Shaping a nanobody against a Brevibacillus DUF3846 protein

A leucine set between two phenylalanines on a helix is the landmark of this site on the DUF3846 domain-containing protein from Brevibacillus. Around it lie several glutamates, a hydrophobic strand and the end of the chain. The structures and binding effects described here are a model's predictions, plausible guesses rather than measurements.

The target: MIVVVKEPNKAAEIREIEGGLSPLQQIVDGRIEVVELINGFDLVCNEEFLFLDLEPNIVVNGELFFGTVFITKADDTGNFVSLSDSEVRLATMILNRMAVQLV

The starting nanobody: QVQLVESGGGLVQPGGSLRLSCAASGIILGILIAGWYRQAPGKQRELVARSNSAGRAEYADSVKGRFTISRDNDKSTVYLQMNSLKPEDTAVYYCNILHTIFSPNIVEESWGQGTQVTVSS

Predicted complex (target, then binder):
Amino acid sequence: MIVVVKEPNKAAEIREIEGGLSPLQQIVDGRIEVVELINGFDLVCNEEFLFLDLEPNIVVNGELFFGTVFITKADDTGNFVSLSDSEVRLATMILNRMAVQLV
Amino acid sequence: QVQLVESGGGLVQPGGSLRLSCAASGIILGILIAGWYRQAPGKQRELVARSNSAGRAEYADSVKGRFTISRDNDKSTVYLQMNSLKPEDTAVYYCNILHTIFSPNIVEESWGQGTQVTVSS
């Protein structure tokens, strides 16, 4: 499935990943947590990002996320599905705009 | 420039309680991350409690159930309520915040000077 990944201090990028839990956990390097965004998007992050020694990455809706994150979406049954081409463009813009600048 | 002013430390008997405060001054838009660290003699500084702007709070296993981090965003103040204190809680406690200063994604980290907590009979 097609998702958009944002690593700390790197631009957002398209990534094709296999289905199942293990590929998702490999992206965020741990157990996943899902945070709903506007536009029908889901942000996937490490569920323990607050206590692990991870780098700050993005600020969205006033919340600072640490470590690698990605945007996906779910269907009506809660399964993650590929982003369309227009959804990829929007998700890429969102992630790059929300990148933290640590001063 | 943001300054953190810590207070509430002191000497307390085992089983007692203390409430640490950390007041932020200067120009900030908001506190994204608030944390308390501690350093005991001969040990490395360790994370004790951390909270974010979405209401998450996480604790070190050694203090879980006894300590509570909280904040008052209107006063730009962070608290650590410490109950059922033990001699092993003896340390210098440091406040740490990550906060915004110009826009929602421009973030600065600030540290307090530390406050001594001593748990002894």

Numbering runs sequentially along each chain, not by an antibody scheme. The binder's CDR2 gathers around that leucine, target Leu50, while CDR1 rests on target Leu64 and Phe66, and CDR3 pairs with the backbone of target Gln101 and Val103. Every substitution is in the binder, and each variant is built on and compared with the current lead, initially the starting design.

The first variant combines Ile33Leu, Arg56Leu and Asn105Asp. Ile33 rests on target Phe66, Arg56 forms a salt bridge with target Glu33 and touches Leu50, and Asn105 hydrogen-bonds to the backbone of target Ala99 and Gln101. Predicted affinity falls sharply. The model cannot place this binder with confidence, so blame is uncertain, though leucine cannot make a salt bridge and aspartate lacks asparagine's side-chain hydrogen-bond donor.

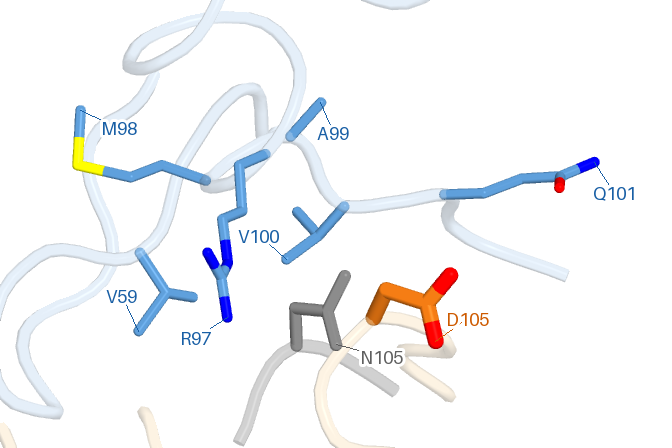
Asn105Asp near target Ala99 and Gln101, with the old side chain gray, the new one orange and target residues blue. Throughout, dashed lines are the polar contacts of just the one model drawn; some don't hold up in repeat predictions, and the text doesn't count them.

Arg50Phe, Ser51Asp and Asn52Ser alter CDR2. Arg50 hydrogen-bonds to the backbone of target Leu50 and packs against it and Phe66; Ser51 grazes target Leu50; Asn52 touches it and hydrogen-bonds to target Glu63. The variant comes out far behind in the prediction. Phe50 and Ser52 keep only their packing on target Leu50, Asp51 has no stable contact, and binder Leu47 leaves target Phe51. The lost hydrogen bonds probably matter.

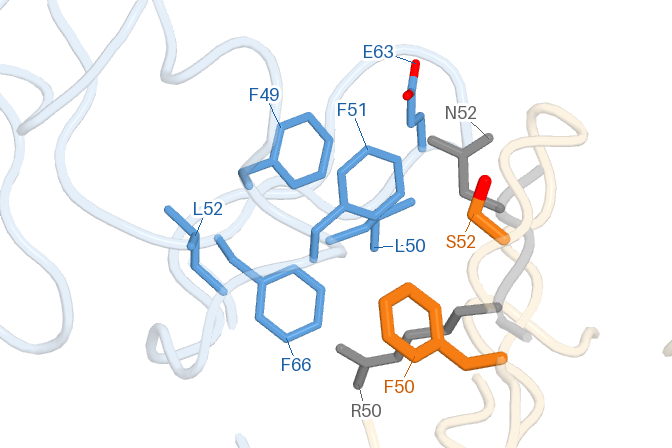
Arg50Phe and Asn52Ser with target Leu50, Glu63 and Phe66.

Ile33Phe and Ala54Glu enlarge residues lying against target Phe66 and Glu63, respectively. Together they are predicted to weaken binding. Phe33 also reaches target Leu50, but binder Arg50 stops packing there, and Glu54 sits against target Glu63. Crowding or charge repulsion could be responsible.

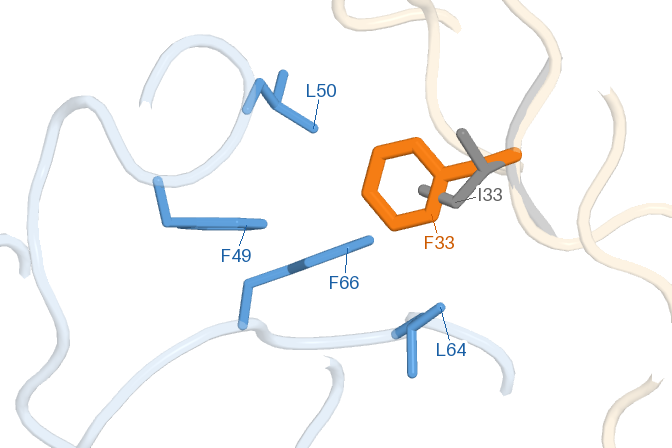
Ile33Phe among target Leu50, Leu64 and Phe66.

Leu32Phe replaces a contact with target Leu64, while Asn105Pro removes the side chain bonded to target Ala99. Predicted affinity drops. Both new rings reach target Val59, and Pro105 touches target Val100 and keeps the backbone bond to Gln101. Losing the Ala99 bond and binder Asn52's packing on target Leu50 may outweigh these gains.

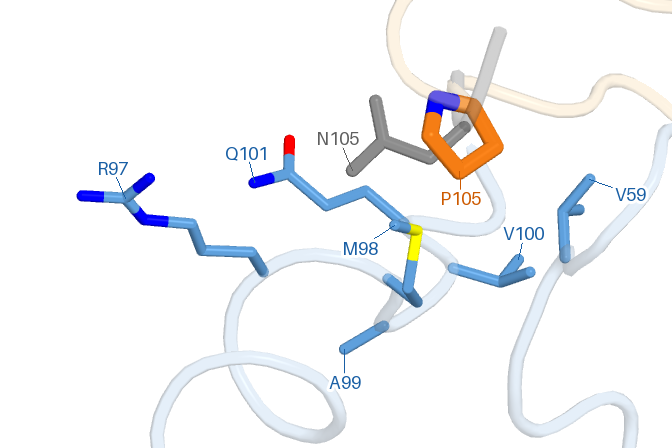
Asn105Pro beside target Val59, Ala99 and Val100.

Asn105Thr comes with Ile106Thr, changing the residue bonded to target Ala99 and Gln101 and its neighbor, which lies on target Gln101 and Val103. The pair is predicted to strengthen binding and becomes the current lead. Thr105 trades the Ala99 bond for packing on target Met98, keeping the backbone pairing, and Thr106 retains target Val103. Threonine favors extended backbones, which may suit this pairing, but neither substitution can be credited alone.

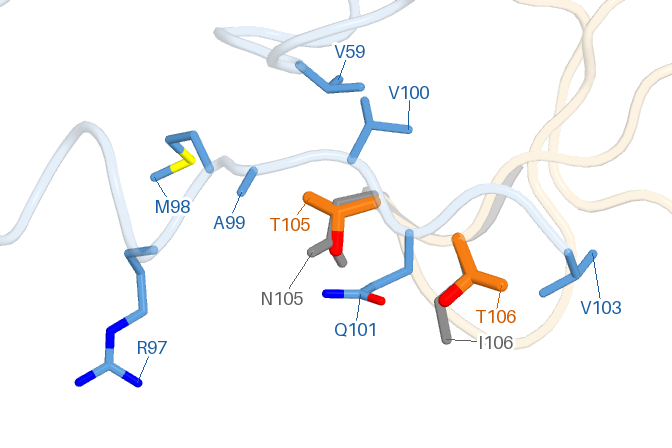
Asn105Thr and Ile106Thr along target Met98, Gln101 and Val103.

Thr105Trp and Val107Leu add bulk where Thr105 meets target Met98 and Val107 packs on target Val100 and Leu102. In the prediction, binding weakens greatly. The backbone bonds and Met98 contact survive, but Leu107 swaps target Leu102 for Leu64, binder Glu108 leaves target Val103, and binder Asn52 stops packing on target Leu50. The larger side chains may shift how the nanobody sits.

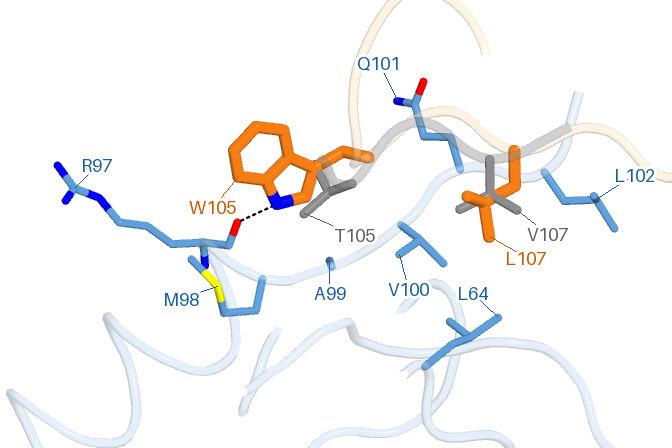
Val107Leu and Thr105Trp near target Leu64, Met98 and Leu102.

Thr105Ser removes just a methyl group from the residue against target Met98. This variant falls behind in the prediction. Ser105 keeps its backbone bond but touches target Val59 instead of Met98, suggesting that the methyl contributes through packing or backbone preference.

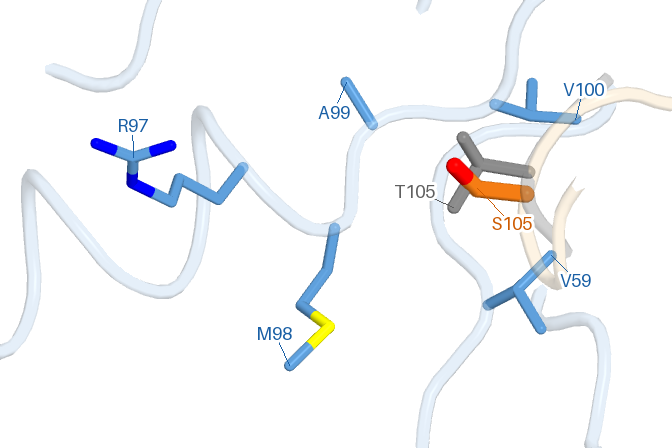
Thr105Ser with target Val59 and Met98.

Leu98Tyr changes a CDR3 residue that touches only target Leu64. Predicted affinity rises, and the tyrosine joins the current lead. Its ring spans target Pro56, Leu64, Phe66 and Leu102, while binder Ile101 gains target Val103 and binder Ala54 leaves target Glu63. A broad aromatic face seems to cover a hydrophobic patch that leucine only partly reached.

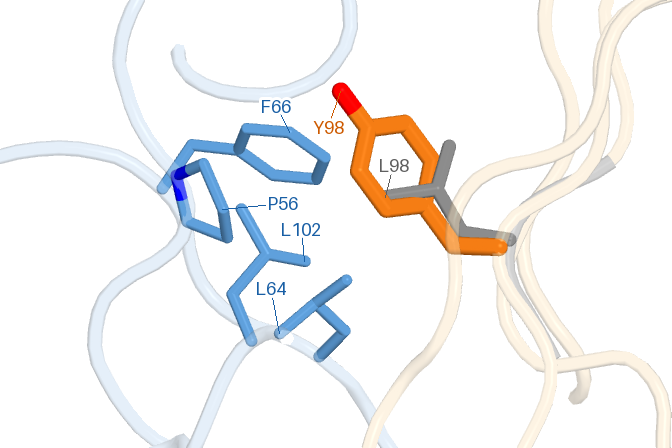
Leu98Tyr among target Pro56, Leu64, Phe66 and Leu102.

Arg56Pro, Glu58Asp and Pro104Glu arrive together. Here Arg56 engages target Glu33, Leu50 and the Glu47 backbone, Glu58 lies on target Leu50 and Phe51, and Pro104 brushes target Val59. The combination is expected to weaken binding. Pro56 has no lasting contact, Asp58 keeps only target Phe51, and Glu104 remains peripheral. Lost CDR2 contacts are the likeliest cause.

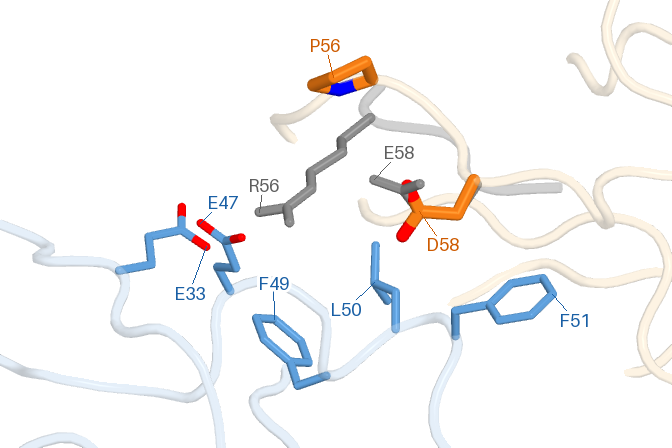
Arg56Pro and Glu58Asp near target Glu33, Leu50 and Phe51.

Ile33Val shortens a side chain now touching target Leu64 and Phe66. Predicted affinity holds about steady, and the lead stays as it is. Val33 adds target Leu50, and binder Arg56 exchanges its bond to target Glu47 for contacts with Phe49 and Glu63, but binder Tyr98 loses target Leu102. Gains and losses may cancel.

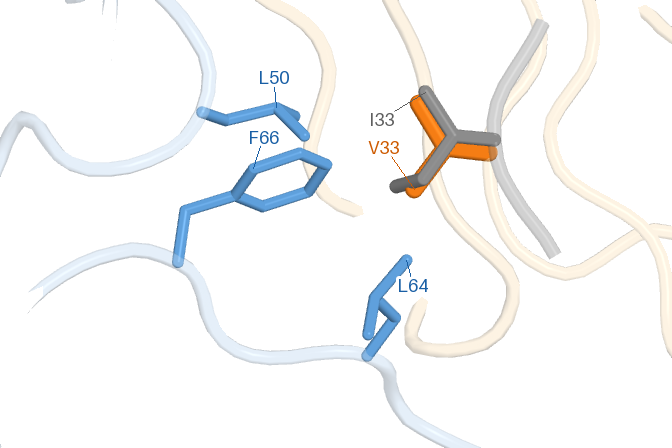
Ile33Val with target Leu50, Leu64 and Phe66.

Arg50Tyr and Thr106Ser alter the residue gripping target Leu50's backbone and Phe66, and the one resting on target Val103. The predicted result is much weaker binding. Tyr50 packs on target Leu50 and Phe51 without the hydrogen bond, binder Arg56 and Glu58 lose target Leu50, and Ser106 barely reaches the target. As with phenylalanine, a ring appears a poor replacement for Arg50, although neither was tried alone.

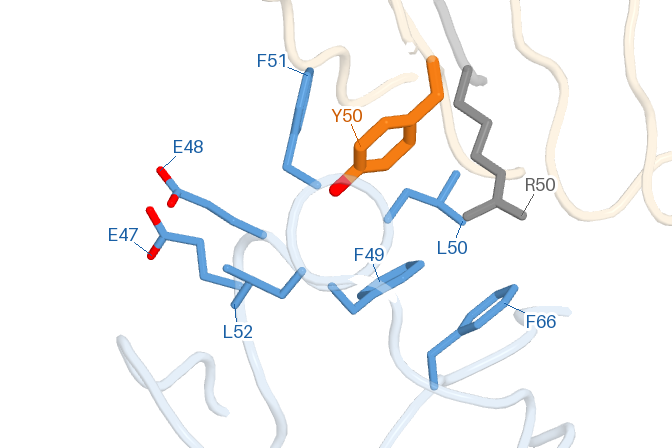
Arg50Tyr beside target Leu50, Phe51 and Phe66.

Ile33Val returns with Ala57Val and Glu58Lys. Ile33 lies on target Leu64 and Phe66, Ala57 has no regular partner, and Glu58 covers target Leu50 and Phe51. This variant comes out ahead in the prediction, and all three substitutions are carried forward. Lys58 keeps that packing and adds a salt bridge to target Glu48, Val33 reaches target Leu50, and Val57 skims it. Binder Arg56 again bridges to target Glu63. Since Ile33Val alone was neutral, the charge reversal on this acidic surface is an attractive explanation, but it is not isolated.

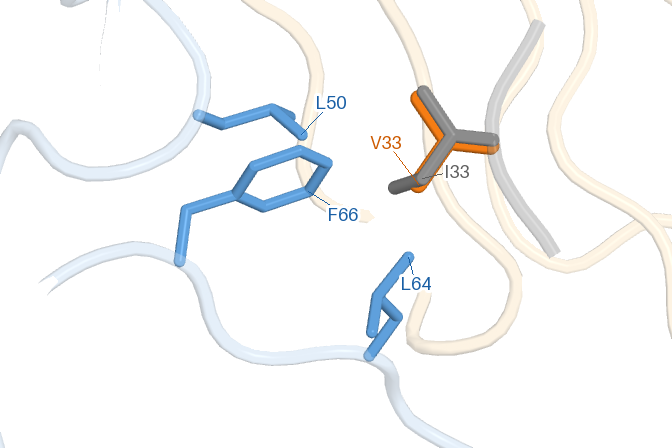
Ile33Val against target Leu50, Leu64 and Phe66.

Leu32Gly and Arg56Gly remove the side chain on target Leu64 and the one bridging target Glu33 and Glu63. Predicted affinity falls steeply. Neither glycine makes much contact, and binder Ser53 and Ala54 take over hydrogen bonding to target Glu63 from Asn52. Lost packing, lost charge and added flexibility could all contribute.

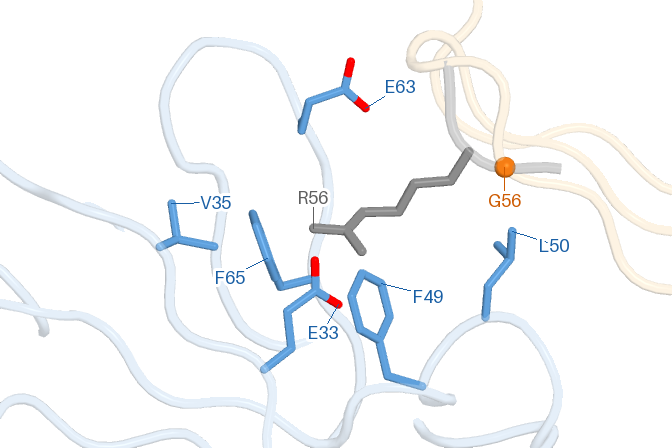
Arg56Gly near target Glu33, Phe49 and Glu63.

Arg56Pro alone replaces the arginine that pairs with those glutamates and packs on target Phe49. It is predicted to weaken binding. Pro56 merely grazes target Leu50, and a new bond from binder Asn52 to the target Leu64 backbone does not compensate. This supports a role for the salt bridges, though proline also constrains the loop.

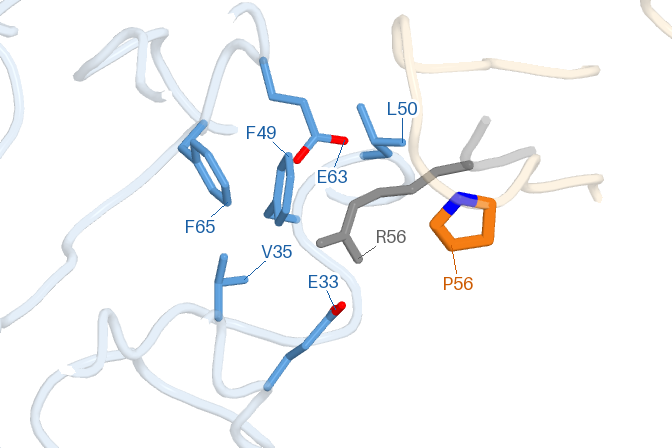
Arg56Pro with target Glu33, Leu50 and Glu63.

Gly55Asp changes a residue with no consistent target contact. The prediction is essentially unchanged, and the substitution is not kept. Asp55 also stays clear of the target, presumably why its charge is tolerated.

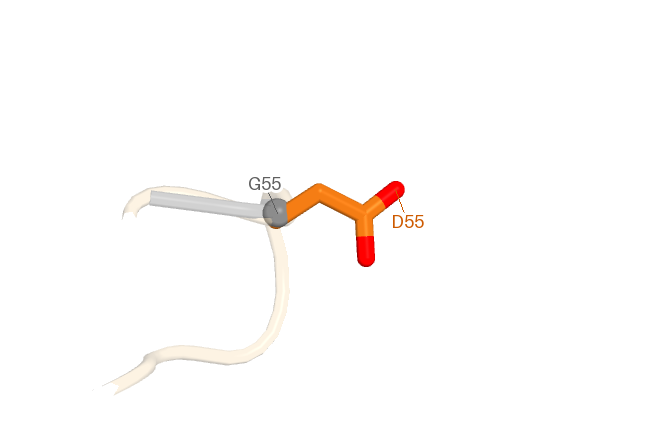
Gly55Asp, with no target residue near enough to draw.

Val33Ile restores the original residue where valine touches target Leu50, Leu64 and Phe66. The reversal comes out behind in the prediction. Ile33 keeps the same partners, but binder Tyr98 loses target Pro56. The extra carbon may nudge the tyrosine; because the two residues tied earlier, valine's advantage seems to depend on the changes at binder positions 57 and 58.

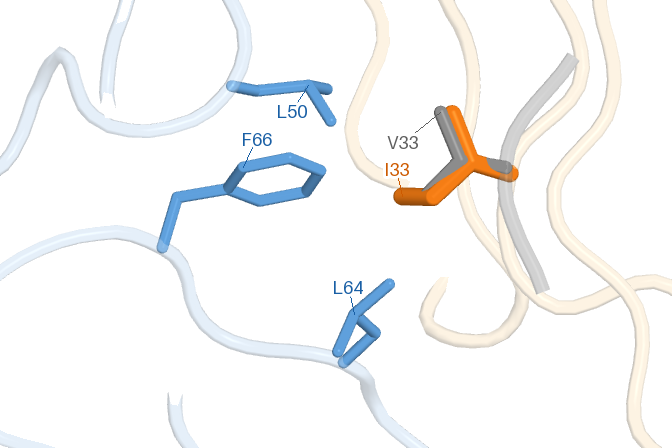
Val33Ile among target Leu50, Leu64 and Phe66.

Ser53Phe, Arg56Glu and Val107Phe replace a hydrogen bond to the target Gly62 backbone, the bridges to target Glu33 and Glu63, and compact packing on target Val100 and Leu102. Modelled affinity drops a long way. Phe53 loses the bond, and Glu56 faces the like charge of target Glu33. Phe107 keeps valine's contacts and adds target Pro56, so the CDR2 changes look more suspect, though bulk may also cost something.

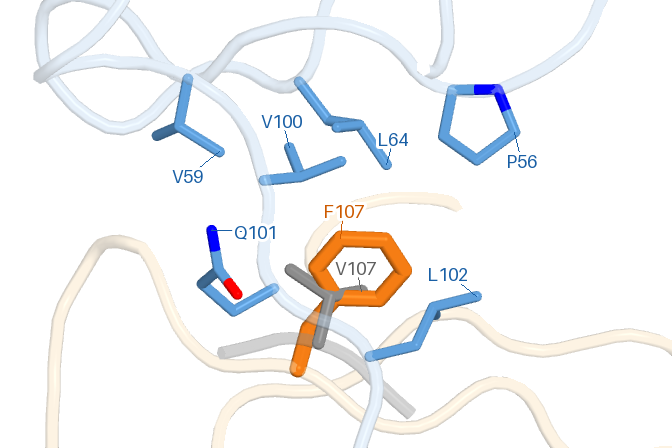
Val107Phe near target Pro56, Val100 and Leu102.

Ser53Asn, Tyr59Phe and Tyr98Trp change the residue bonded to target Gly62, one brushing target Phe51, and the ring on the hydrophobic patch. Predicted binding stays about level, so none is adopted. Asn53 preserves the bond, Phe59 remains marginal, and Trp98 covers target Pro56, Leu64 and Phe66. Trp98 and binder Val107 lose target Leu102, perhaps offset by a new bond from binder Thr106 to target Gln101.

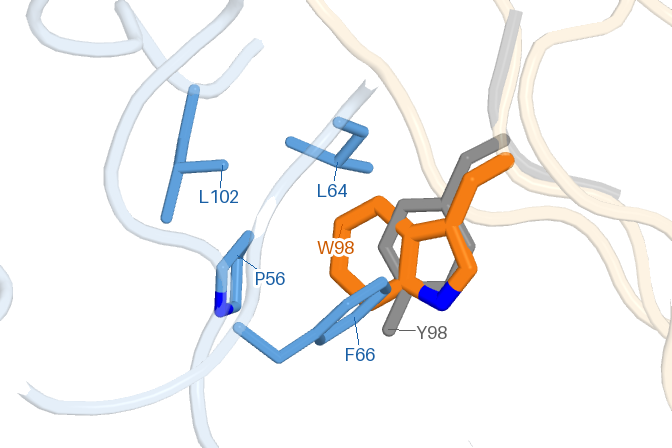
Tyr98Trp with target Pro56, Leu64, Phe66 and Leu102.

The best design overall carries Ile33Val, Ala57Val, Glu58Lys, Leu98Tyr, Asn105Thr and Ile106Thr. It comes out far ahead of the start in the prediction, with a confidently modelled interface.

Its sequence: QVQLVESGGGLVQPGGSLRLSCAASGIILGILVAGWYRQAPGKQRELVARSNSAGRVKYADSVKGRFTISRDNDKSTVYLQMNSLKPEDTAVYYCNIYHTIFSPTTVEESWGQGTQVTVSS

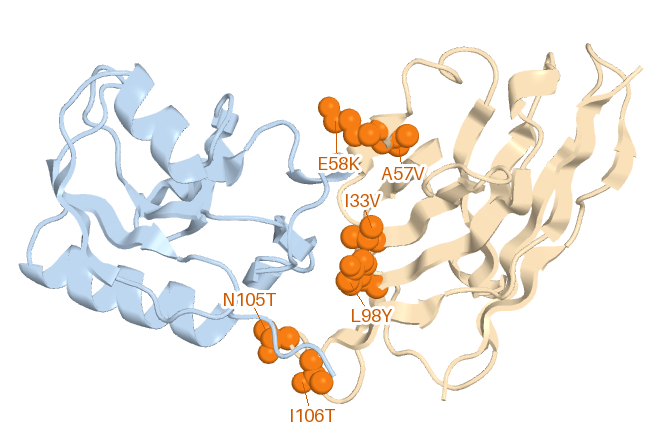
The final complex, with the target pale blue, the binder pale orange and side chains that differ from the start as orange spheres.

Around the target's helix and glutamates, the predictions favor long, positive binder side chains: Arg50 bonding to the backbone of target Leu50, Arg56 between target Glu33 and Glu63, and Lys58 reaching target Glu48. Binder Asn52 and a small polar residue at 53 supply hydrogen bonds to target Glu63 and Gly62.

On the hydrophobic patch around target Leu64 and Phe66, they favor an aromatic ring at binder position 98, the clearest gain from a single substitution, alongside Leu32 and a compact Val33. Along the target's tail, they favor small, branched binder residues, Thr105, Thr106 and Val107, with backbone pairing to target Gln101 and Val103 intact.

The predictions argue against removing Arg56 or trimming Thr105 to serine. Less certainly, since these changes came in combinations, they disfavor rings at binder position 50, acids facing the target's glutamates, and bulk at binder positions 105 and 107.